# Single substitutions in a nanobody against tRNA 2-thiouridine synthesizing protein A

The target is tRNA 2-thiouridine synthesizing protein A from Actinomycetes.

Target sequence: MDAQVSPVVLDGGDRRCVVLLIELRKLIATLPPGALVHLIATDPAAPLDLPAWCHLTGHSYLGPVPGDRPTYAVEVTPDATPTDAKHPWRPTP

Starting nanobody, numbered sequentially rather than by an antibody scheme: QVQLQESGGGLVQPGGSLRLSCAASGFPIYHHMMSWVRQAPGEGREWVSSILVKHNVIYYADSVKGRFTIARDNVKNTLYLLMDSLKSDDTAVYYCARVNHANEYDSWGQGTQVTVSS

Folding the sequences together gives this model.
Amino acid sequence: MDAQVSPVVLDGGDRRCVVLLIELRKLIATLPPGALVHLIATDPAAPLDLPAWCHLTGHSYLGPVPGDRPTYAVEVTPDATPTDAKHPWRPTP
Amino acid sequence: QVQLQESGGGLVQPGGSLRLSCAASGFPIYHHMMSWVRQAPGEGREWVSSILVKHNVIYYADSVKGRFTIARDNVKNTLYLLMDSLKSDDTAVYYCARVNHANEYDSWGQGTQVTVSS
């Protein structure tokens, strides 16, 4: 089957990673497991923070993808650990 | 053992078509980003196309958009590059490559030669 998953784009612009992760958390909460997010982010910390955050939560970091601006792919996983709404590095029960 | 074996290259006239294949063994391509990269004589390597295989999300270099199509067959564990409207500028050795999460090619094959000449 050649069906394509349509990625959901989150344009993070020039935001710092703490803000980006808050926004990513909000978006993921609206998405089913298996959804693909393309996060556009110019913060040079993004390629370090995104894999670390995915490790913390259990979402899948798929790495950079080609694009006109720096873009990173994340796959939503079932049963990932949620984080606090304002403190993205703080897991919540 | 991770191996990538390209095939399907050859000599073709301008405007012609070719289909390249990349047979992968030692890992399922399903879980990876896979790429086609080419190298013309005396030049550096040029990225051509990539695919997130599981999701079938596809990317092309501007130089090949509308002419080349990347595809995969998960059952055969094989990546394809369908090349149409070939031009002399497309003459190169074509490699398939596996991309790691740091956007580095961590495996690639010996390549297959494509020559476009009148």

Every structure and outcome here is computed rather than measured, with each effect judged by comparing predicted interfaces.

## 1. L52->R

The L52->R design, set against the starting parent sequence, is predicted to be a far weaker binder. L52, in the nanobody's CDR2, lightly brushes the target's L36, V65 and A73, while the arginine version cannot be placed reliably on the target. All three neighbours are nonpolar, so a long, charged side chain probably finds nothing there to compensate for the water it sheds. Leucine stays.

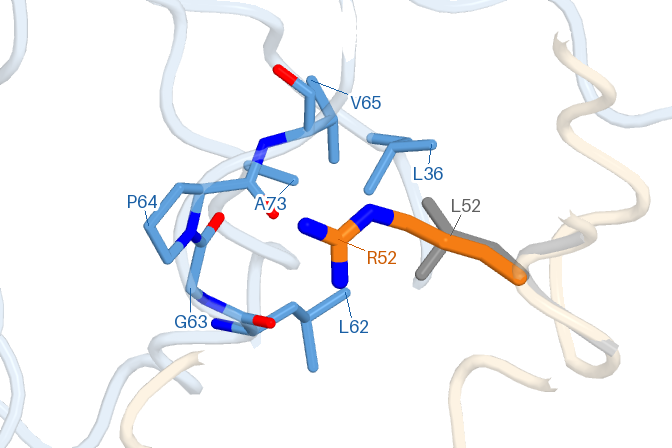
L52->R laid onto the parent's pose, with the old side chain in gray, the new one in orange and target residues, including L36, V65 and A73, in blue. Dashes in these pictures mark polar contacts in a single prediction; a bond that most other predictions lack is treated as absent in the text.

## 2. Y59->K

Should Y59->K be made, recognition of the target is expected to deteriorate sharply. Y59 in CDR2 hydrogen-bonds to the target's H38 and rests against H38, V65 and P66, spanning a strand and a loop. With lysine, no convincing complex emerges. A flexible, charged chain is presumably a poor substitute for a flat ring tipped with a hydroxyl, and tyrosine is kept.

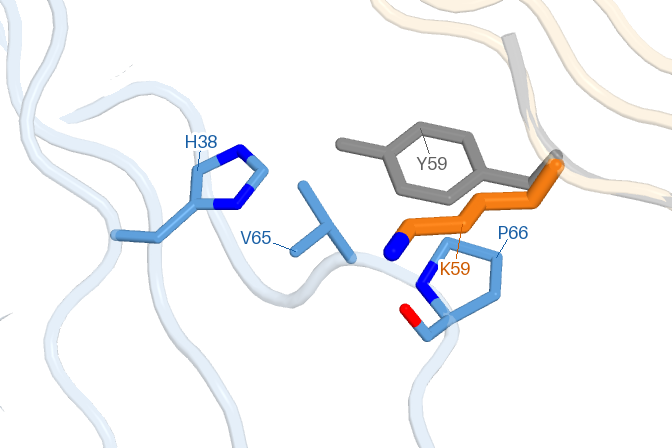
Y59->K laid onto the parent's pose, beside target H38, V65 and P66.

## 3. M33->I

The prediction for M33->I places it far below the parent sequence. M33 in CDR1 lies against the target's V65 and P66, whereas the isoleucine design has no dependable binding arrangement. Both residues are hydrophobic, which points to shape: isoleucine branches near the backbone and may lack the reach and flexibility to fit this loop. Methionine remains.

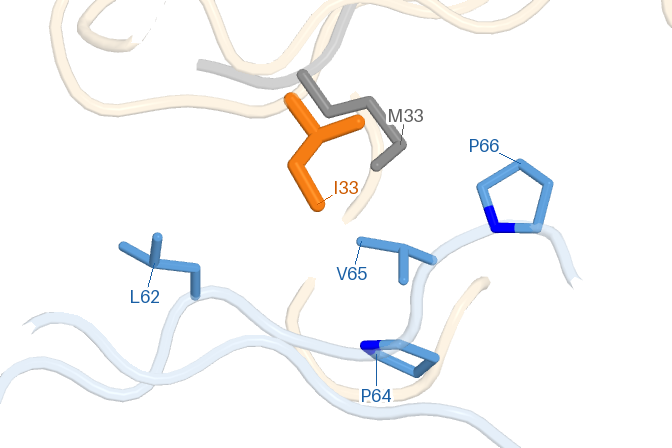
M33->I with target L62, P64, V65 and P66.

## 4. H101->E

Compared with the parent sequence, H101->E is a weaker binder in the prediction. H101 in CDR3 leans on the target's strand residues Y61 and L62. With glutamate, the nanobody's placement becomes uncertain. A likely reason is the cost of holding a negative charge against aromatic and aliphatic side chains. The substitution is dropped.

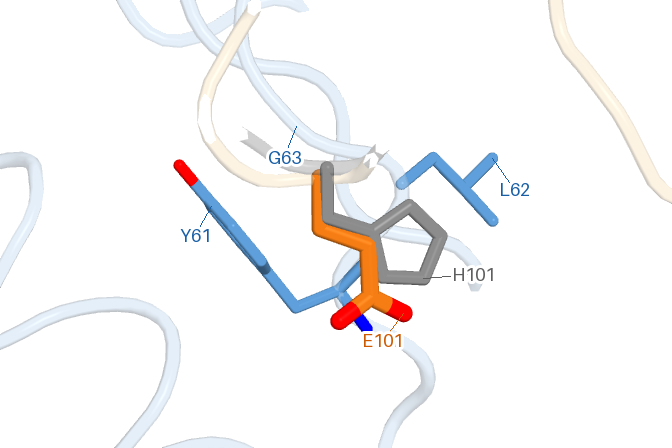
H101->E beside target Y61, L62 and G63.

## 5. H101->M

With H101->M, predicted recognition continues essentially unaltered. Methionine meets the same target residues as histidine, Y61 and L62. This suggests that the histidine ring is dispensable and another uncharged side chain can cover the patch. With no clear gain, the parent sequence is unchanged.

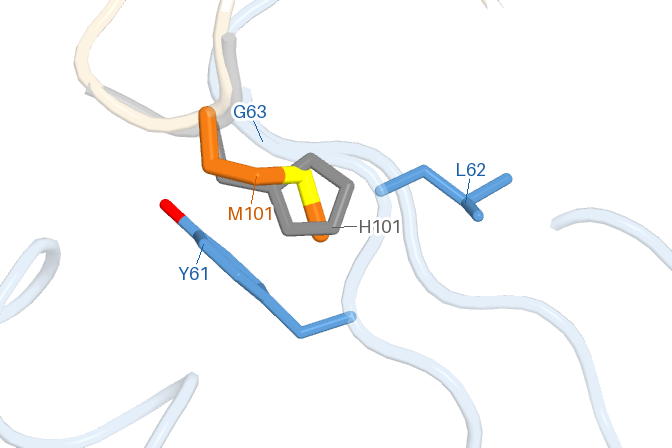
H101->M beside target Y61, L62 and G63.

## 6. N56->K

Modelling puts N56->K far below the parent sequence. N56 in CDR2 hydrogen-bonds to the backbone of the target's D2, and the lysine design yields no trustworthy complex. A positive charge near an aspartate might look attractive, but the existing bond is to the main chain. It probably depends on the short amide's geometry, which lysine cannot copy. Asparagine stays.

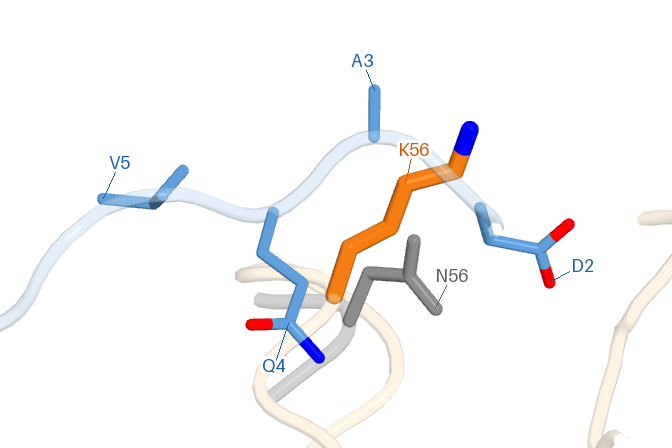
N56->K with target D2, A3, Q4 and V5.

## 7. I58->T

The I58->T design is a stronger predicted binder than the parent sequence. I58 in CDR2 has no consistent contact with the target, and threonine only grazes the target's Q4, so direct contacts hardly explain the gain. Threonine keeps the branched shape while adding polarity, which may suit a position at the edge of the interface. T58 joins the parent sequence.

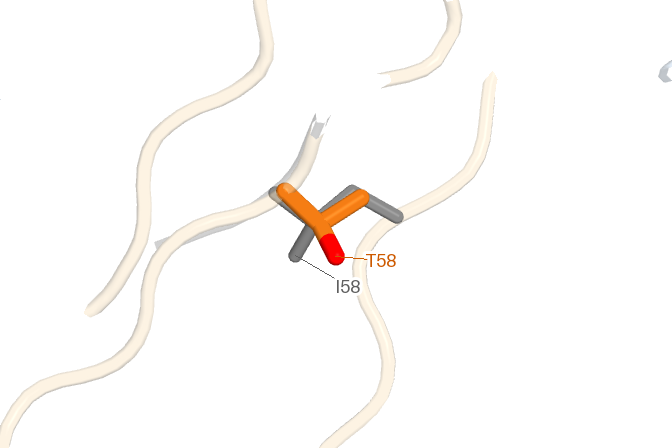
I58->T, with no target residue close enough to be drawn.

## 8. V57->W

Make V57->W, and recognition is predicted to fall steeply. V57 in CDR2 sits against the target's L36, a simple pairing of aliphatic side chains. With tryptophan, the prediction cannot settle on a bound arrangement. The large double ring probably does not fit and may displace the neighbouring CDR2 contacts. Valine is retained.

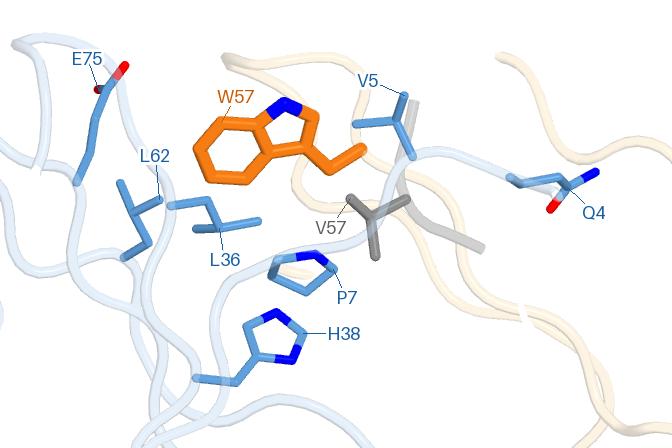
V57->W among target residues including V5, P7, L36 and H38.

## 9. Y59->N

The computed ranking leaves Y59->N far beneath the parent sequence. Tyrosine's hydrogen bond to target H38 and its packing across H38, V65 and P66 give way to an ill-defined complex. Asparagine can form hydrogen bonds, but is much shorter. Together with the lysine result, this suggests that the site needs the ring's reach and surface as well as a polar group. Y59 stays.

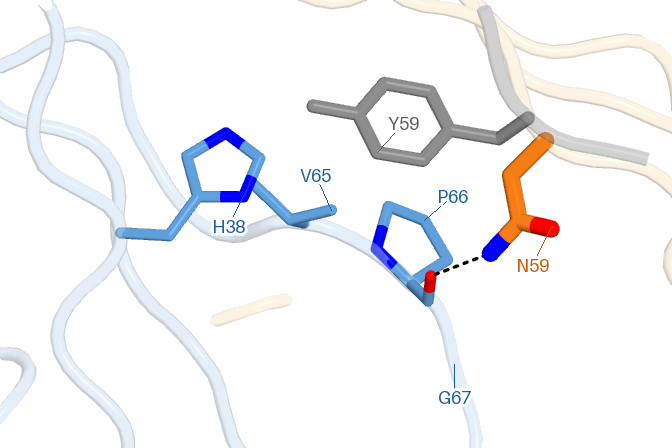
Y59->N with target H38, V65, P66 and G67.

## 10. H101->T

Set against the parent sequence, H101->T is modelled as a stronger binder. Threonine contacts the target's Y61 and L62, just as histidine and methionine do, so the partners alone do not explain its advantage. All three uncharged residues are accommodated where glutamate is not, and the compact, branched threonine may simply fit most comfortably. T101 is carried forward with T58.

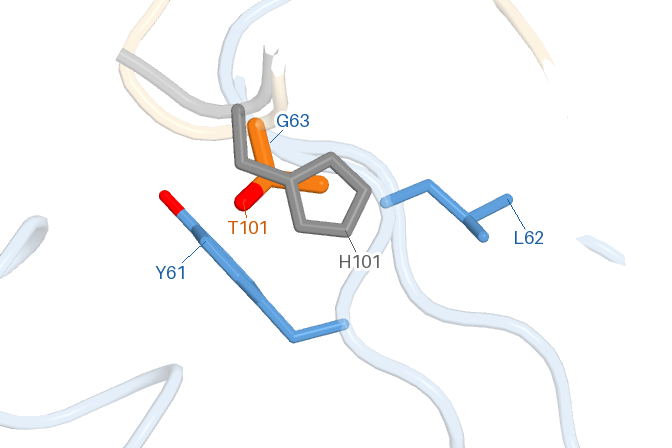
H101->T beside target Y61, L62 and G63.

## 11. N103->G

Should N103->G be made, recognition is expected to improve. N103 in CDR3 presses against the target's P64, while glycine only skims it. The gain therefore comes with less direct contact. Removing the side chain may relieve crowding, or glycine's backbone freedom may let CDR3 adopt a more favorable shape. G103 enters the parent sequence.

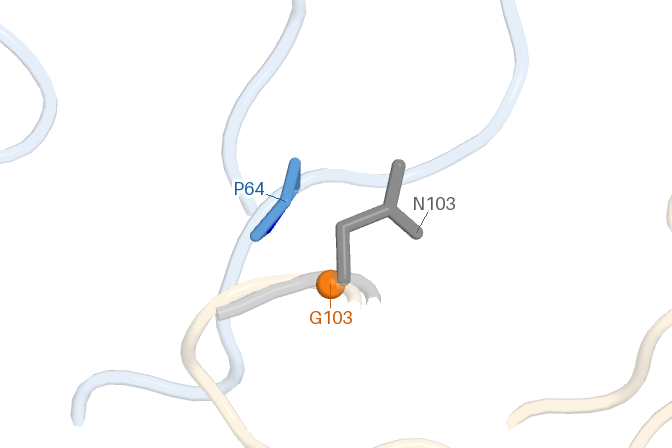
N103->G next to target P64.

## 12. G103->I

The prediction ranks G103->I far below the updated parent sequence. Isoleucine turns glycine's slight contact with target P64 into fuller packing, but the nanobody's T101 loses its contact with target Y61. Bulk at 103 seems to shift CDR3 at the expense of a more useful interaction. That would fit the order of glycine, then asparagine, then the stiffer, branched isoleucine. Glycine is kept.

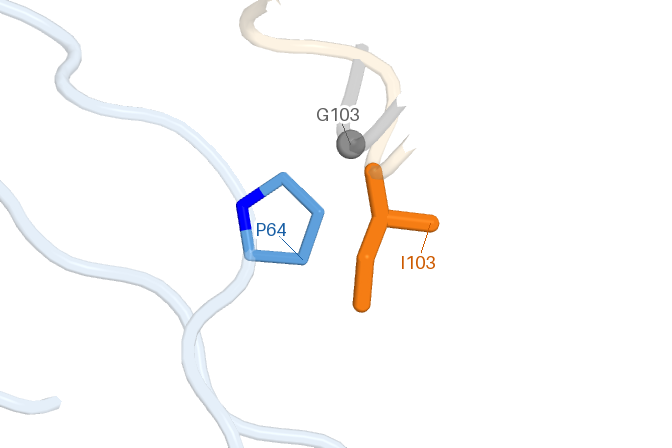
G103->I next to target P64.

## 13. K54->I

The K54->I design is a far weaker predicted binder than the parent sequence. K54 in CDR2 forms a salt bridge with the target's E75, whereas isoleucine makes only glancing contact with the target's M1 and A3. Two neighbouring hydrogen bonds also disappear, from nanobody H55 to target E75 and from nanobody N56 to the backbone of target D2. The charge pair appears to help hold this whole stretch of CDR2 in position, and lysine stays.

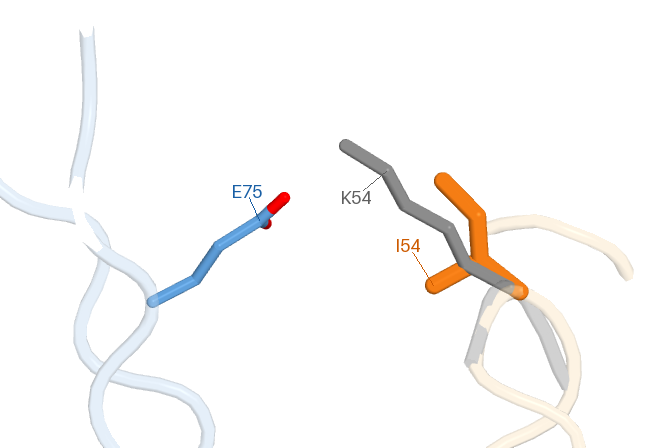
K54->I with target E75.

## 14. S50->F

With S50->F, modelled recognition deteriorates. S50 in CDR2 just reaches the target's P66, while phenylalanine settles against both V65 and P66. The nanobody's M33 loses those same two partners and contacts target L62 instead, and nanobody L52 gains packing against target L36 and V65. The ring apparently takes over methionine's place, and the added contacts do not make up for the rearrangement. Serine remains.

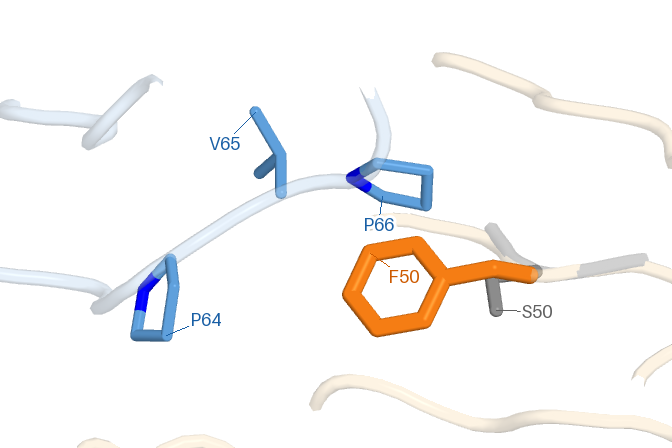
S50->F with target P64, V65 and P66.

## 15. M33->Y

M33->Y comes out far below the parent sequence in the prediction. Where methionine fits against the target's V65 and P66, tyrosine makes only marginal contact with P64, V65 and P66. Nanobody H55 gains packing against target E75, which does not compensate. Since both isoleucine and tyrosine fare badly, a slender, flexible side chain is probably what fits here. M33 is retained.

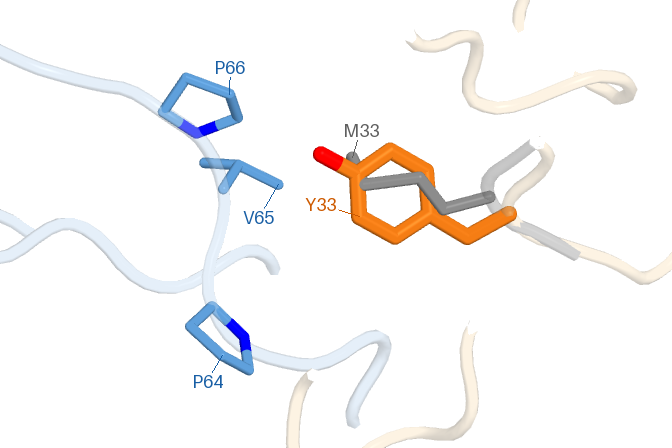
M33->Y with target P64, V65 and P66.

## 16. A102->K

The A102->K design is predicted to bind about as well as the parent sequence. At this CDR3 position, both alanine and lysine only brush the target's P64. The extra length and charge probably extend into solvent, where they have little effect. The parent sequence keeps alanine.

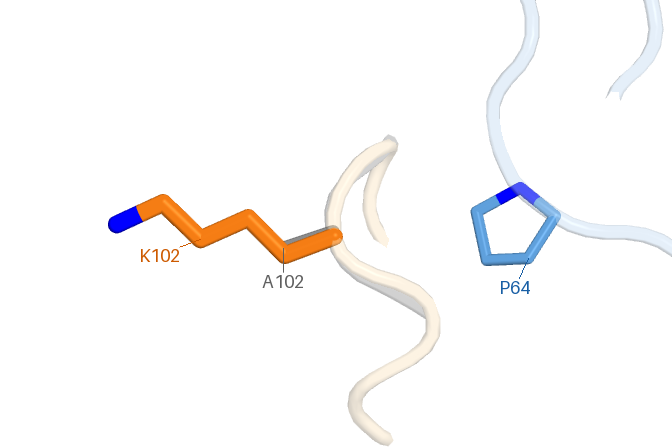
A102->K near target P64.

## 17. A102->M

Should A102->M be made, recognition is expected to stay much the same. Methionine, like alanine, has only a faint contact with target P64, so its larger nonpolar surface seems to go unused. Along with the lysine result, this suggests a tolerant position between two sensitive ones. Alanine stays.

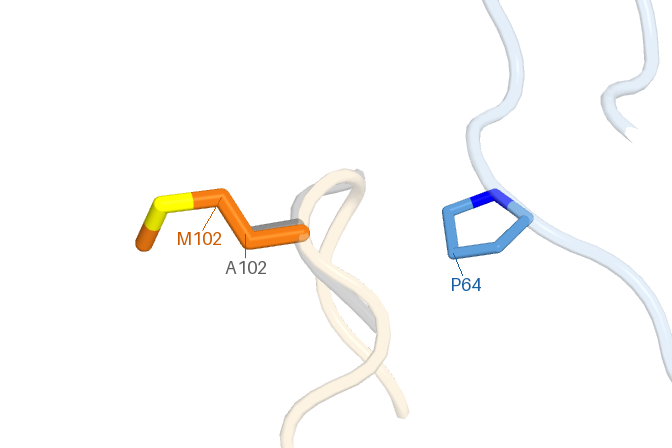
A102->M near target P64.

## The best design and what the target wants

The best design combines I58->T, H101->T and N103->G. It ranks far above the starting nanobody, and its interface is predicted with confidence.

Final sequence: QVQLQESGGGLVQPGGSLRLSCAASGFPIYHHMMSWVRQAPGEGREWVSSILVKHNVTYYADSVKGRFTIARDNVKNTLYLLMDSLKSDDTAVYYCARVNTAGEYDSWGQGTQVTVSS

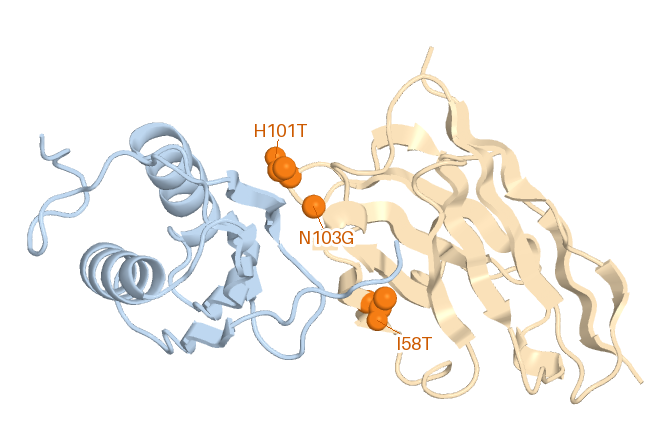
The whole final complex, with the target in pale blue, the nanobody in pale orange and the side chains that differ from the start as orange spheres.

The predictions favor a CDR2 that closely matches the target's N-terminal segment and nearby strands. That means a positive K54 for target E75, a short amide at N56 for the backbone of target D2, and a compact, nonpolar V57 against target P7 and L36. H55 adds a main-chain hydrogen bond with target V5, a hydrogen bond to E75 and packing against V5 and L36, while framework R72 pairs with target D2. Neither H55 nor R72 is varied here, so their roles rest on the modelled structure alone.

Around the target's V65 and P66, the predictions favor a flexible M33 and an aromatic Y59 that also bonds to target H38. Framework W47, likewise unvaried, lies against P66. Nearby, position 50 does better small and position 52 nonpolar, while peripheral position 58 prefers threonine to isoleucine. In CDR3, the preference is for a compact, uncharged T101 against target Y61 and L62 and a glycine at 103, with 102 accepting alanine, lysine or methionine.

The predictions disfavor arginine at 52, lysine at 56, glutamate at 101, loss of the K54 salt bridge or the Y59 ring, a branched or aromatic residue at 33, and added bulk at 50, 57 or 103. On this surface, a larger side chain can gain contacts of its own and still lower predicted binding, apparently by disturbing those of its neighbours.